The target is the bacterial ribonuclease VapC: MVALPDLVLDTHACIFALVAPHRLGRRARAAMRRVEQGRETAWIPAVVLAEVALLRELRRIDIGHADVRDALEEIPSLRFLPLDLPQLDEFVAAGAIREAFDRLIIAAARSVGAKLVTRDARIQESGLVQTVWD

The starting binder is a nanobody, numbered sequentially along its chain: QVQLQESGGGSVQAGGSLRLSCVASGSSSNFYVTDWYRQAPGKQRELVAGIISDFDIEYGDFVKGRFTISRDNAKNTVYLQMDSLKPEDTAVYYCAANRKIKLLKLPDYWGHGTQVTVSS

In silico complex, binder last:
Amino acid sequence: MVALPDLVLDTHACIFALVAPHRLGRRARAAMRRVEQGRETAWIPAVVLAEVALLRELRRIDIGHADVRDALEEIPSLRFLPLDLPQLDEFVAAGAIREAFDRLIIAAARSVGAKLVTRDARIQESGLVQTVWD
Amino acid sequence: QVQLQESGGGSVQAGGSLRLSCVASGSSSNFYVTDWYRQAPGKQRELVAGIISDFDIEYGDFVKGRFTISRDNAKNTVYLQMDSLKPEDTAVYYCAANRKIKLLKLPDYWGHGTQVTVSS
Repeated sequence: MVALPDLVLDTHACIFALVAPHRLGRRARAAMRRVEQGRETAWIPAVVLAEVALLRELRRIDIGHADVRDALEEIPSLRFLPLDLPQLDEFVAAGAIREAFDRLIIAAARSVGAKLVTRDARIQESGLVQTVWD
Repeated sequence: QVQLQESGGGSVQAGGSLRLSCVASGSSSNFYVTDWYRQAPGKQRELVAGIISDFDIEYGDFVKGRFTISRDNAKNTVYLQMDSLKPEDTAVYYCAANRKIKLLKLPDYWGHGTQVTVSS
């Protein structure tokens, strides 16, 4: 039996949880503590891994694809969320969001009925997905 | 063996400026995040500023635009420019950094601290 996903991480939340947890908002950090304890699942969408790789390539971060893969292999409650057709259906429906990576991340959360861990005020205010931060 | 060393602290009058430096040695410059914390006597240690390369910069609420964090990768150094200093900024300032990735990991490395004293 596969438990329903509780959380989807955006790129900032993923990076913060792995290298700078004090930058997570209060409720986001509490949620990630439950993930660390194995009481909730956090999904990392394929597009988040792609964005980490691009940011590393542009030398905007020092964390890279291999580091996130290692975390996924070592932490059972942190899981990879592959891109699939239900996500693309939600992507089509989320046309109000113009930035493609943000739109795909919202679509990922919507496709599995998860809350999105995000600091982005525009996403928080959009009402397209339930969010967790402060 | 990795070491962080702060410098640039000292005494100034209110309204003055100081520039703190945090130099990392004994490593290949693979810290993912570098932060400045401060601790005044009888108070909890608090985040002043933090930097993840040029991806993310964060400041404590009390900073209100007065401080600027920056990084020089060639010198393996993180700076904290402190302007418009106030007596309540008096504290020991600590540099902290991490090299390892682990869910909810606190900083691995701490400097010894540098005293900043702001007199009115």

Every structure and outcome here is a computer prediction, and none is a laboratory measurement.

Is my colleague right that the Phe31Arg + Ile52Val variant binds more poorly than its parent, the best design so far? Yes, predicted binding is weaker. In the parent, CDR1's Phe31 only grazes the target's Asp62, while CDR2's Ile52 rests against the target's Phe16 and Arg23. The variant has no reliable placement, so neither swap can be singled out, and both are dropped.

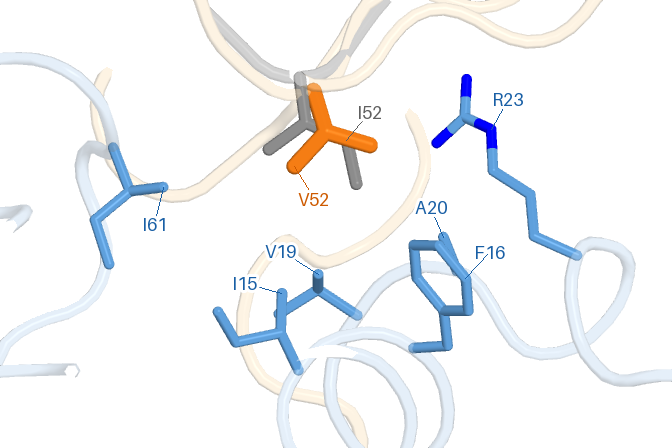
Ile52Val, overlaid on the parent's pose near target Phe16 and Arg23, with the old side chain gray, the new one orange and target residues blue. Here and below, any dashes link polar atoms that lie close in one sampled model; some don't hold up in repeat predictions, and the text doesn't count them.

Is the nanobody a worse binder after Ser53Arg? No, it is predicted to bind better. CDR2's Ser53 hydrogen-bonds to Asp62 in a target loop. Arginine forms a salt bridge with that acid, lies along Arg60 and Ile61, and hydrogen-bonds to the Arg59 backbone. Its reach and charge seem to outweigh the loss of neighboring backbone bonds to target Arg60. This variant becomes the parent.

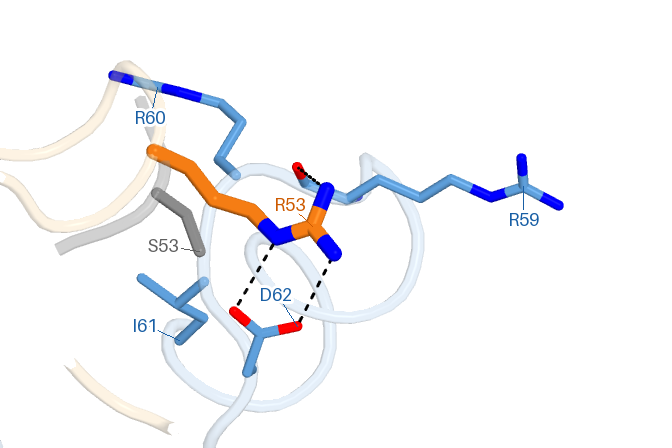
Ser53Arg beside target Arg59, Arg60, Ile61 and Asp62.

What does Ile52Leu do to the interaction? Nothing notable; it is predicted to hold. Isoleucine now touches the target's Phe16, Arg23 and Ile61, while leucine keeps only Ile61. A similarly sized hydrophobic side chain apparently suffices despite the altered fit. The parent stays.

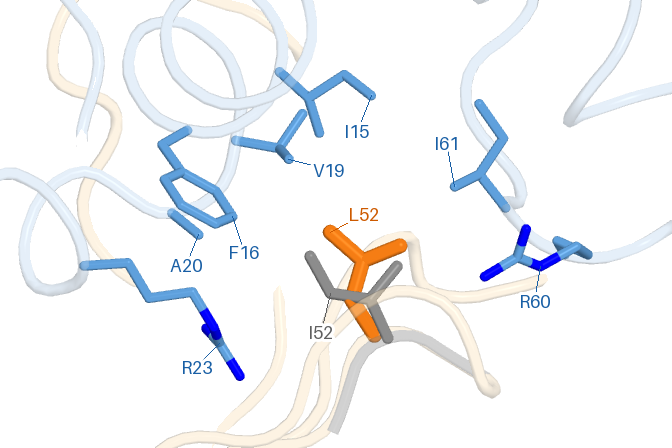
Ile52Leu near target Phe16, Arg23 and Ile61.

Would Leu103Arg make a better or a worse binder? A much worse one, by prediction. CDR3's Leu103 nestles among the target's Ala17, Met32, Val35, Glu36 and Ile75. With arginine, no dependable pose emerges. This largely nonpolar site probably cannot accommodate a long, charged side chain, even with Glu36 nearby. Leucine stays.

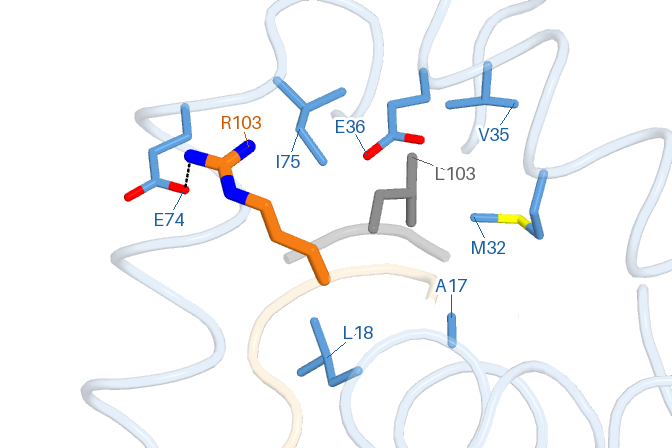
Leu103Arg among target Ala17, Met32, Val35, Glu36 and Ile75.

Is it true that Ile52Glu binds more poorly than the parent? Yes, far more poorly in the prediction, which leaves its placement uncertain. Although target Arg23 could offer a countercharge, tucking a carboxylate between target Phe16 and Ile61 likely costs too much in lost hydration. That would explain why leucine is tolerated and glutamate is not. Isoleucine stays.

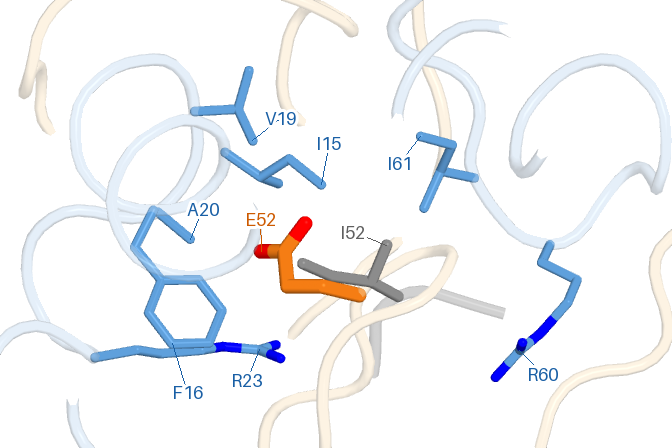
Ile52Glu, overlaid on the parent's pose near target Phe16, Arg23 and Ile61.

Does Phe55Leu leave the nanobody a worse binder? Yes, modelled binding weakens. CDR2's Phe55 sits against the target's His12, Ile15, Leu55 and Ile61. Leucine loses touch with Ile15, suggesting that this pocket needs the ring's bulk as well as its hydrophobicity. The swap is dropped.

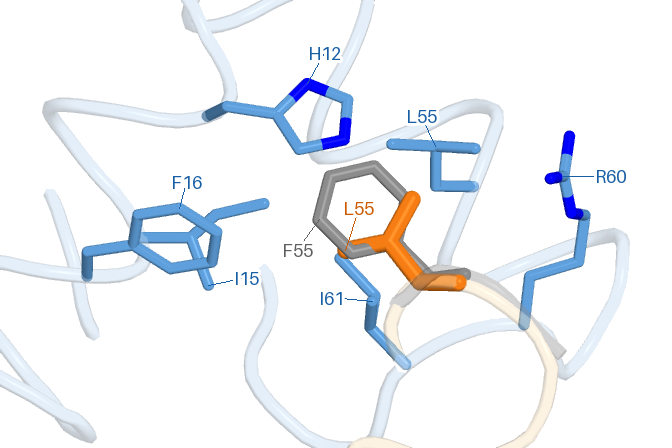
Phe55Leu among target His12, Ile15, Leu55 and Ile61.

How does Arg53Ile + Ile101Val affect the interaction? It is predicted to loosen it. Ile53 still lies along the target loop but cannot make the salt bridge to Asp62 or the hydrogen bond to Arg59. In CDR3, Val101 trades contact with target Ile63 for Val19. The lost polar bonds are the likelier cause, though the swaps are not separated. Neither is kept.

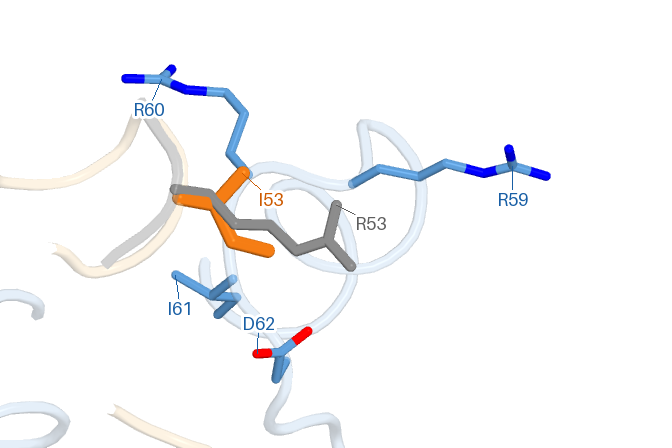
Arg53Ile beside target Arg59, Arg60, Ile61 and Asp62.

Could you assess whether Lys105Gly gives a better or a worse binder? A better one, as computed. The contacts do not explain why: either residue at this CDR3 position merely brushes target Pro21. Binder Glu58 regains a salt bridge to target Arg23, but it also does so with Ile52Leu and Phe55Leu, which bring no gain. Glycine may let the loop bend more comfortably. This variant becomes the parent.

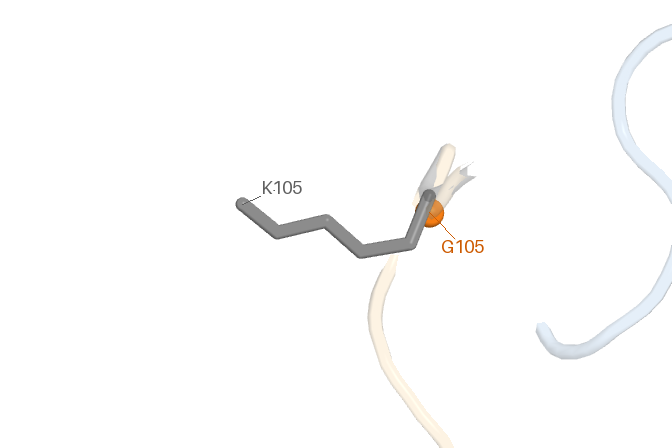
Lys105Gly, with no target residue close enough to draw.

Does Arg53Phe + Asn98Phe bind more poorly, as my colleague thinks? Yes, predicted binding is far weaker, and the pose is unresolved. Phenylalanine can supply neither Arg53's salt bridge to target Asp62 nor the hydrogen bond from CDR3's Asn98 to the target's Val19 backbone. Either loss, or crowding by the rings, could be responsible. The parent stays.

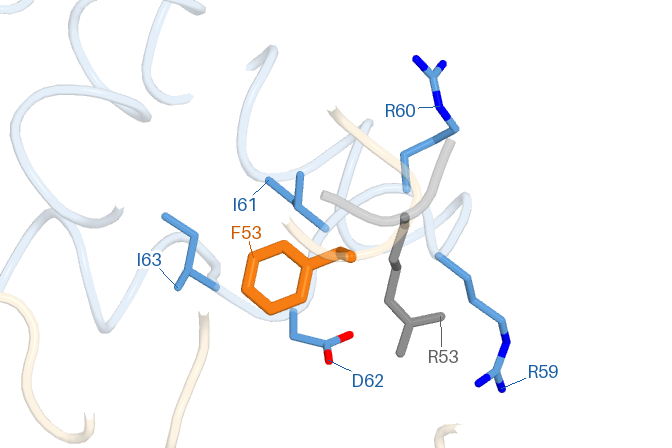
Arg53Phe beside the target loop from Arg59 to Ile63.

Is the binder worse after Asn30Arg + Asp56Ser? No, it is expected to bind about the same. CDR1's Asn30 hydrogen-bonds to target Asp62; arginine bonds to that residue's backbone and pairs with target Asp67, but approaches the like-charged target Arg56. In CDR2, Ser56 gives up aspartate's salt bridges to target Arg23 and Arg119 while still hydrogen-bonding to Arg23. Gains and losses may cancel, and neither swap is kept.

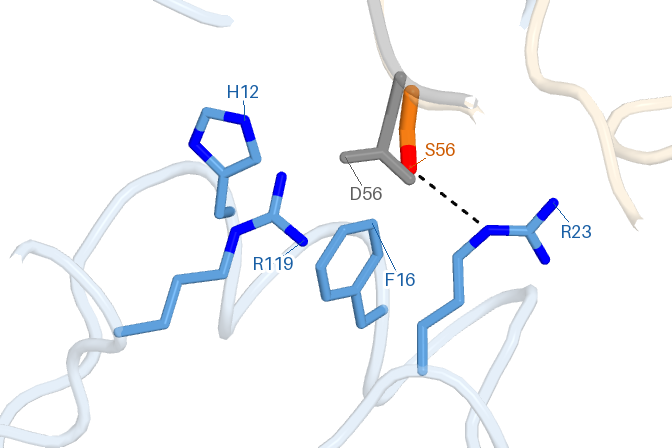
Asp56Ser near target Phe16, Arg23 and Arg119.

What does Phe55Tyr + Leu103Asn do to the interaction? It loosens it greatly in the prediction. Tyr55 keeps phenylalanine's contacts and adds a hydrogen bond to target His12. Asn103, however, abandons the target's Ala17, Val35, Glu36 and Ile75, and only skims Pro21. Together with Leu103Arg, this suggests that position 103 must be nonpolar, although tyrosine's own effect remains unknown. Both swaps are dropped.

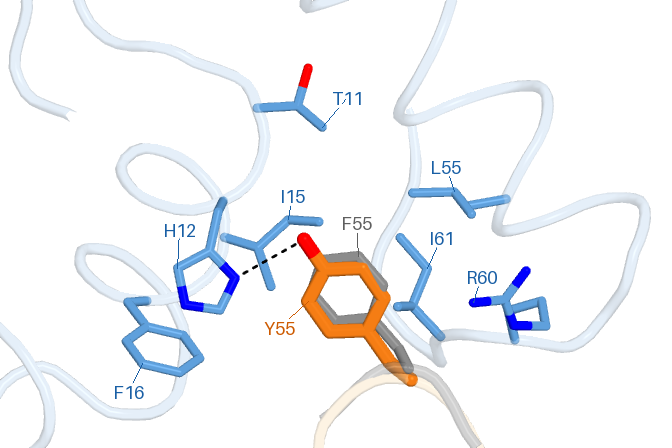
Phe55Tyr among target His12, Ile15, Leu55 and Ile61.

Would Glu58Val + Ile101Ala turn this into a better or a worse binder? A better one, according to the prediction. CDR2's Val58 still leans on target Arg23, without glutamate's salt bridge. Ala101 keeps contact with target Asp67 but loses Leu18 and Ile63. Fewer contacts do not explain the gain, and neither swap can take the credit alone. Both carry forward into the new parent.

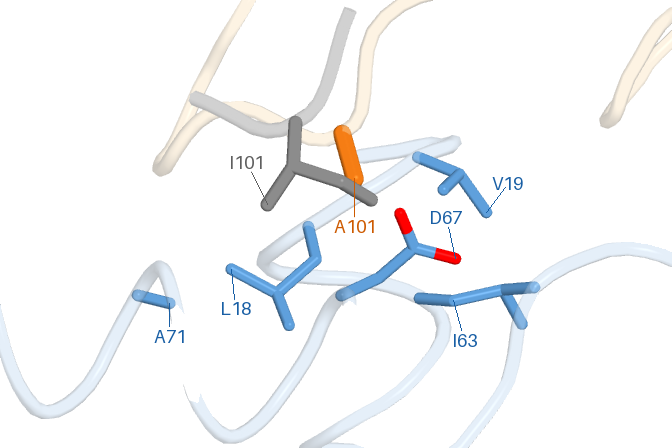
Ile101Ala near target Leu18, Ile63 and Asp67.

Is my colleague right that Leu106Pro binds more poorly? No, predicted binding is comparable. Neither residue at this CDR3 position makes lasting contact with the target. The loop seems to accept proline's rigidity, though binder Leu104 slips off target Pro21. The parent stays.

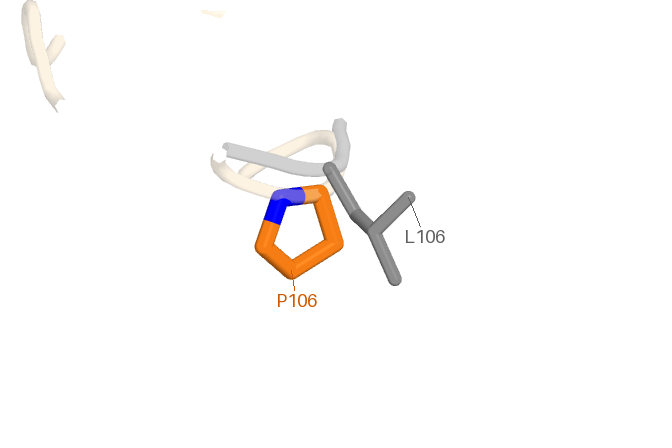
Leu106Pro, with no target residue close enough to draw.

Is the nanobody a worse binder after Asn98Leu + Leu106Pro? Yes, it is predicted to bind less well. Leu98 touches target Val19 but cannot make asparagine's hydrogen bond to its backbone, and binder Asp35 loses its bond to target His22. Pro106 again makes no steady contact. Since proline alone is neutral, losing the amide at 98 is the probable cause. Neither swap is kept.

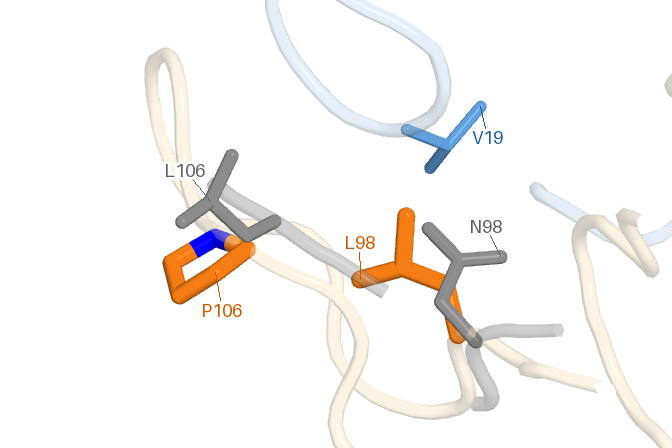
Asn98Leu + Leu106Pro, shown with target Val19.

What does Leu104Pro do to the interaction? It is predicted to loosen it severely, leaving no trustworthy pose. CDR3's Leu104 forms a main-chain hydrogen bond with target Ala17 and fits among Pro21, Met32, Arg33 and Glu36. Proline lacks both a backbone NH and leucine's reach, so it plausibly disrupts the bond and the packing together. Leucine stays.

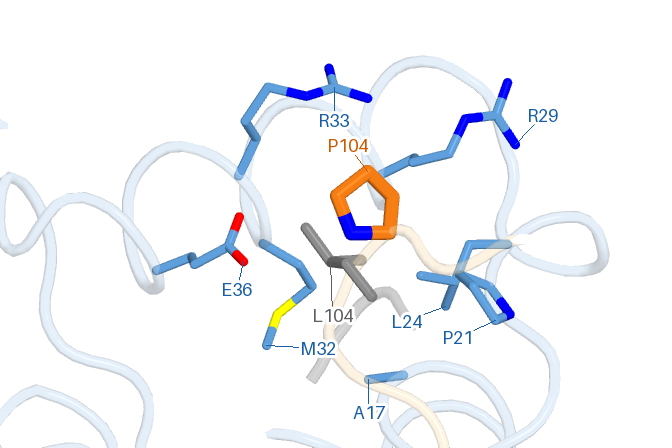
Leu104Pro, overlaid on the parent's pose near target Ala17, Pro21, Met32, Arg33 and Glu36.

Could you judge whether Lys100Gly + Leu106Pro gives a better or a worse binder? A worse one, as modelled. CDR3's Lys100 grazes target Leu18, glycine grazes Leu18 and Val19, and Pro106 has no stable partner. Proline's neutrality on its own points toward Lys100Gly, but the contacts offer no explanation; added loop flexibility is one possibility. The parent stays.

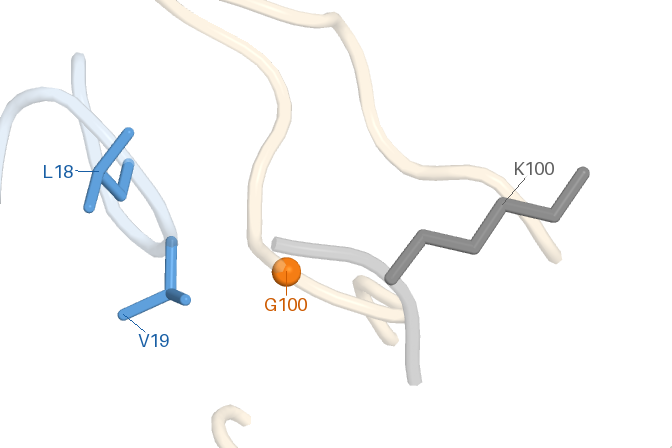
Lys100Gly near target Leu18 and Val19.

Is it true that Leu104Val binds more poorly than the parent? Yes, predicted binding is far weaker. Valine still meets the target's Arg33 and Glu36 but loses Pro21, Met32 and the main-chain bond to Ala17. Being shorter and branched next to the backbone, it probably cannot fill the site while holding the main chain in place. As with proline, being nonpolar is not enough, and leucine stays.

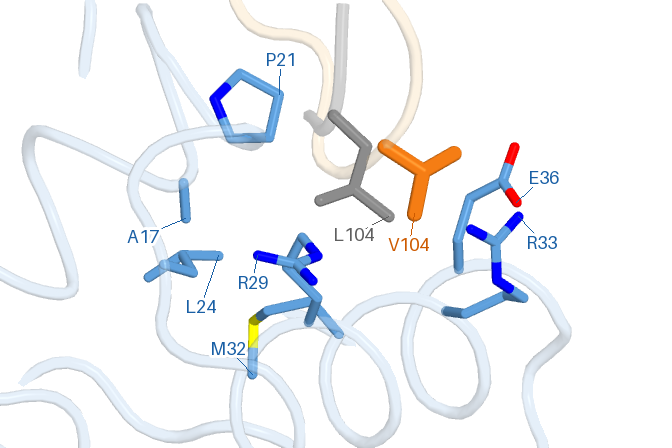
Leu104Val near target Ala17, Pro21, Met32, Arg33 and Glu36.

The best design overall carries Ser53Arg + Glu58Val + Ile101Ala + Lys105Gly. It has a confidently modelled interface and is predicted to bind far better than the starting nanobody: QVQLQESGGGSVQAGGSLRLSCVASGSSSNFYVTDWYRQAPGKQRELVAGIIRDFDIVYGDFVKGRFTISRDNAKNTVYLQMDSLKPEDTAVYYCAANRKAKLLGLPDYWGHGTQVTVSS

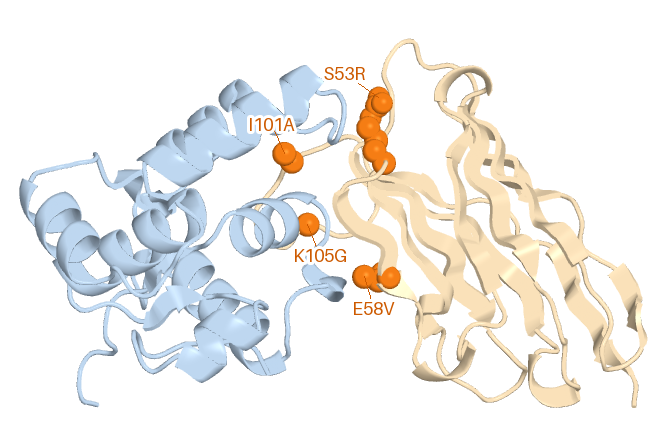
The final complex, with the target pale blue, the binder pale orange and the side chains that differ from the start as orange spheres.

Against VapC, the predictions favor hydrophobic anchors of the right shape in CDR2 and CDR3. Binder position 55 prefers phenylalanine to leucine in the pocket of target His12, Ile15, Leu55 and Ile61, and position 52 takes isoleucine or leucine. Leucines at 103 and 104 cover the target surface around Ala17, Met32 and Glu36, with 104 also bonding through its backbone.

Around these anchors, the predictions favor arginine at binder position 53 to pair with target Asp62, and probably asparagine at 98 for the target's Val19 backbone. Binder Asp35 and Asp56 pair with target Arg23 in the best design, although the bridge from 56 can be traded for contacts elsewhere. Glycine at 105 and the combination of Val58 with Ala101 are also favored, for less clear reasons.

The predictions disfavor an acid at binder position 52, charged or polar residues at 103, and valine or proline at 104. More tentatively, they disfavor nonpolar replacements at 53 and 98, and glycine at 100.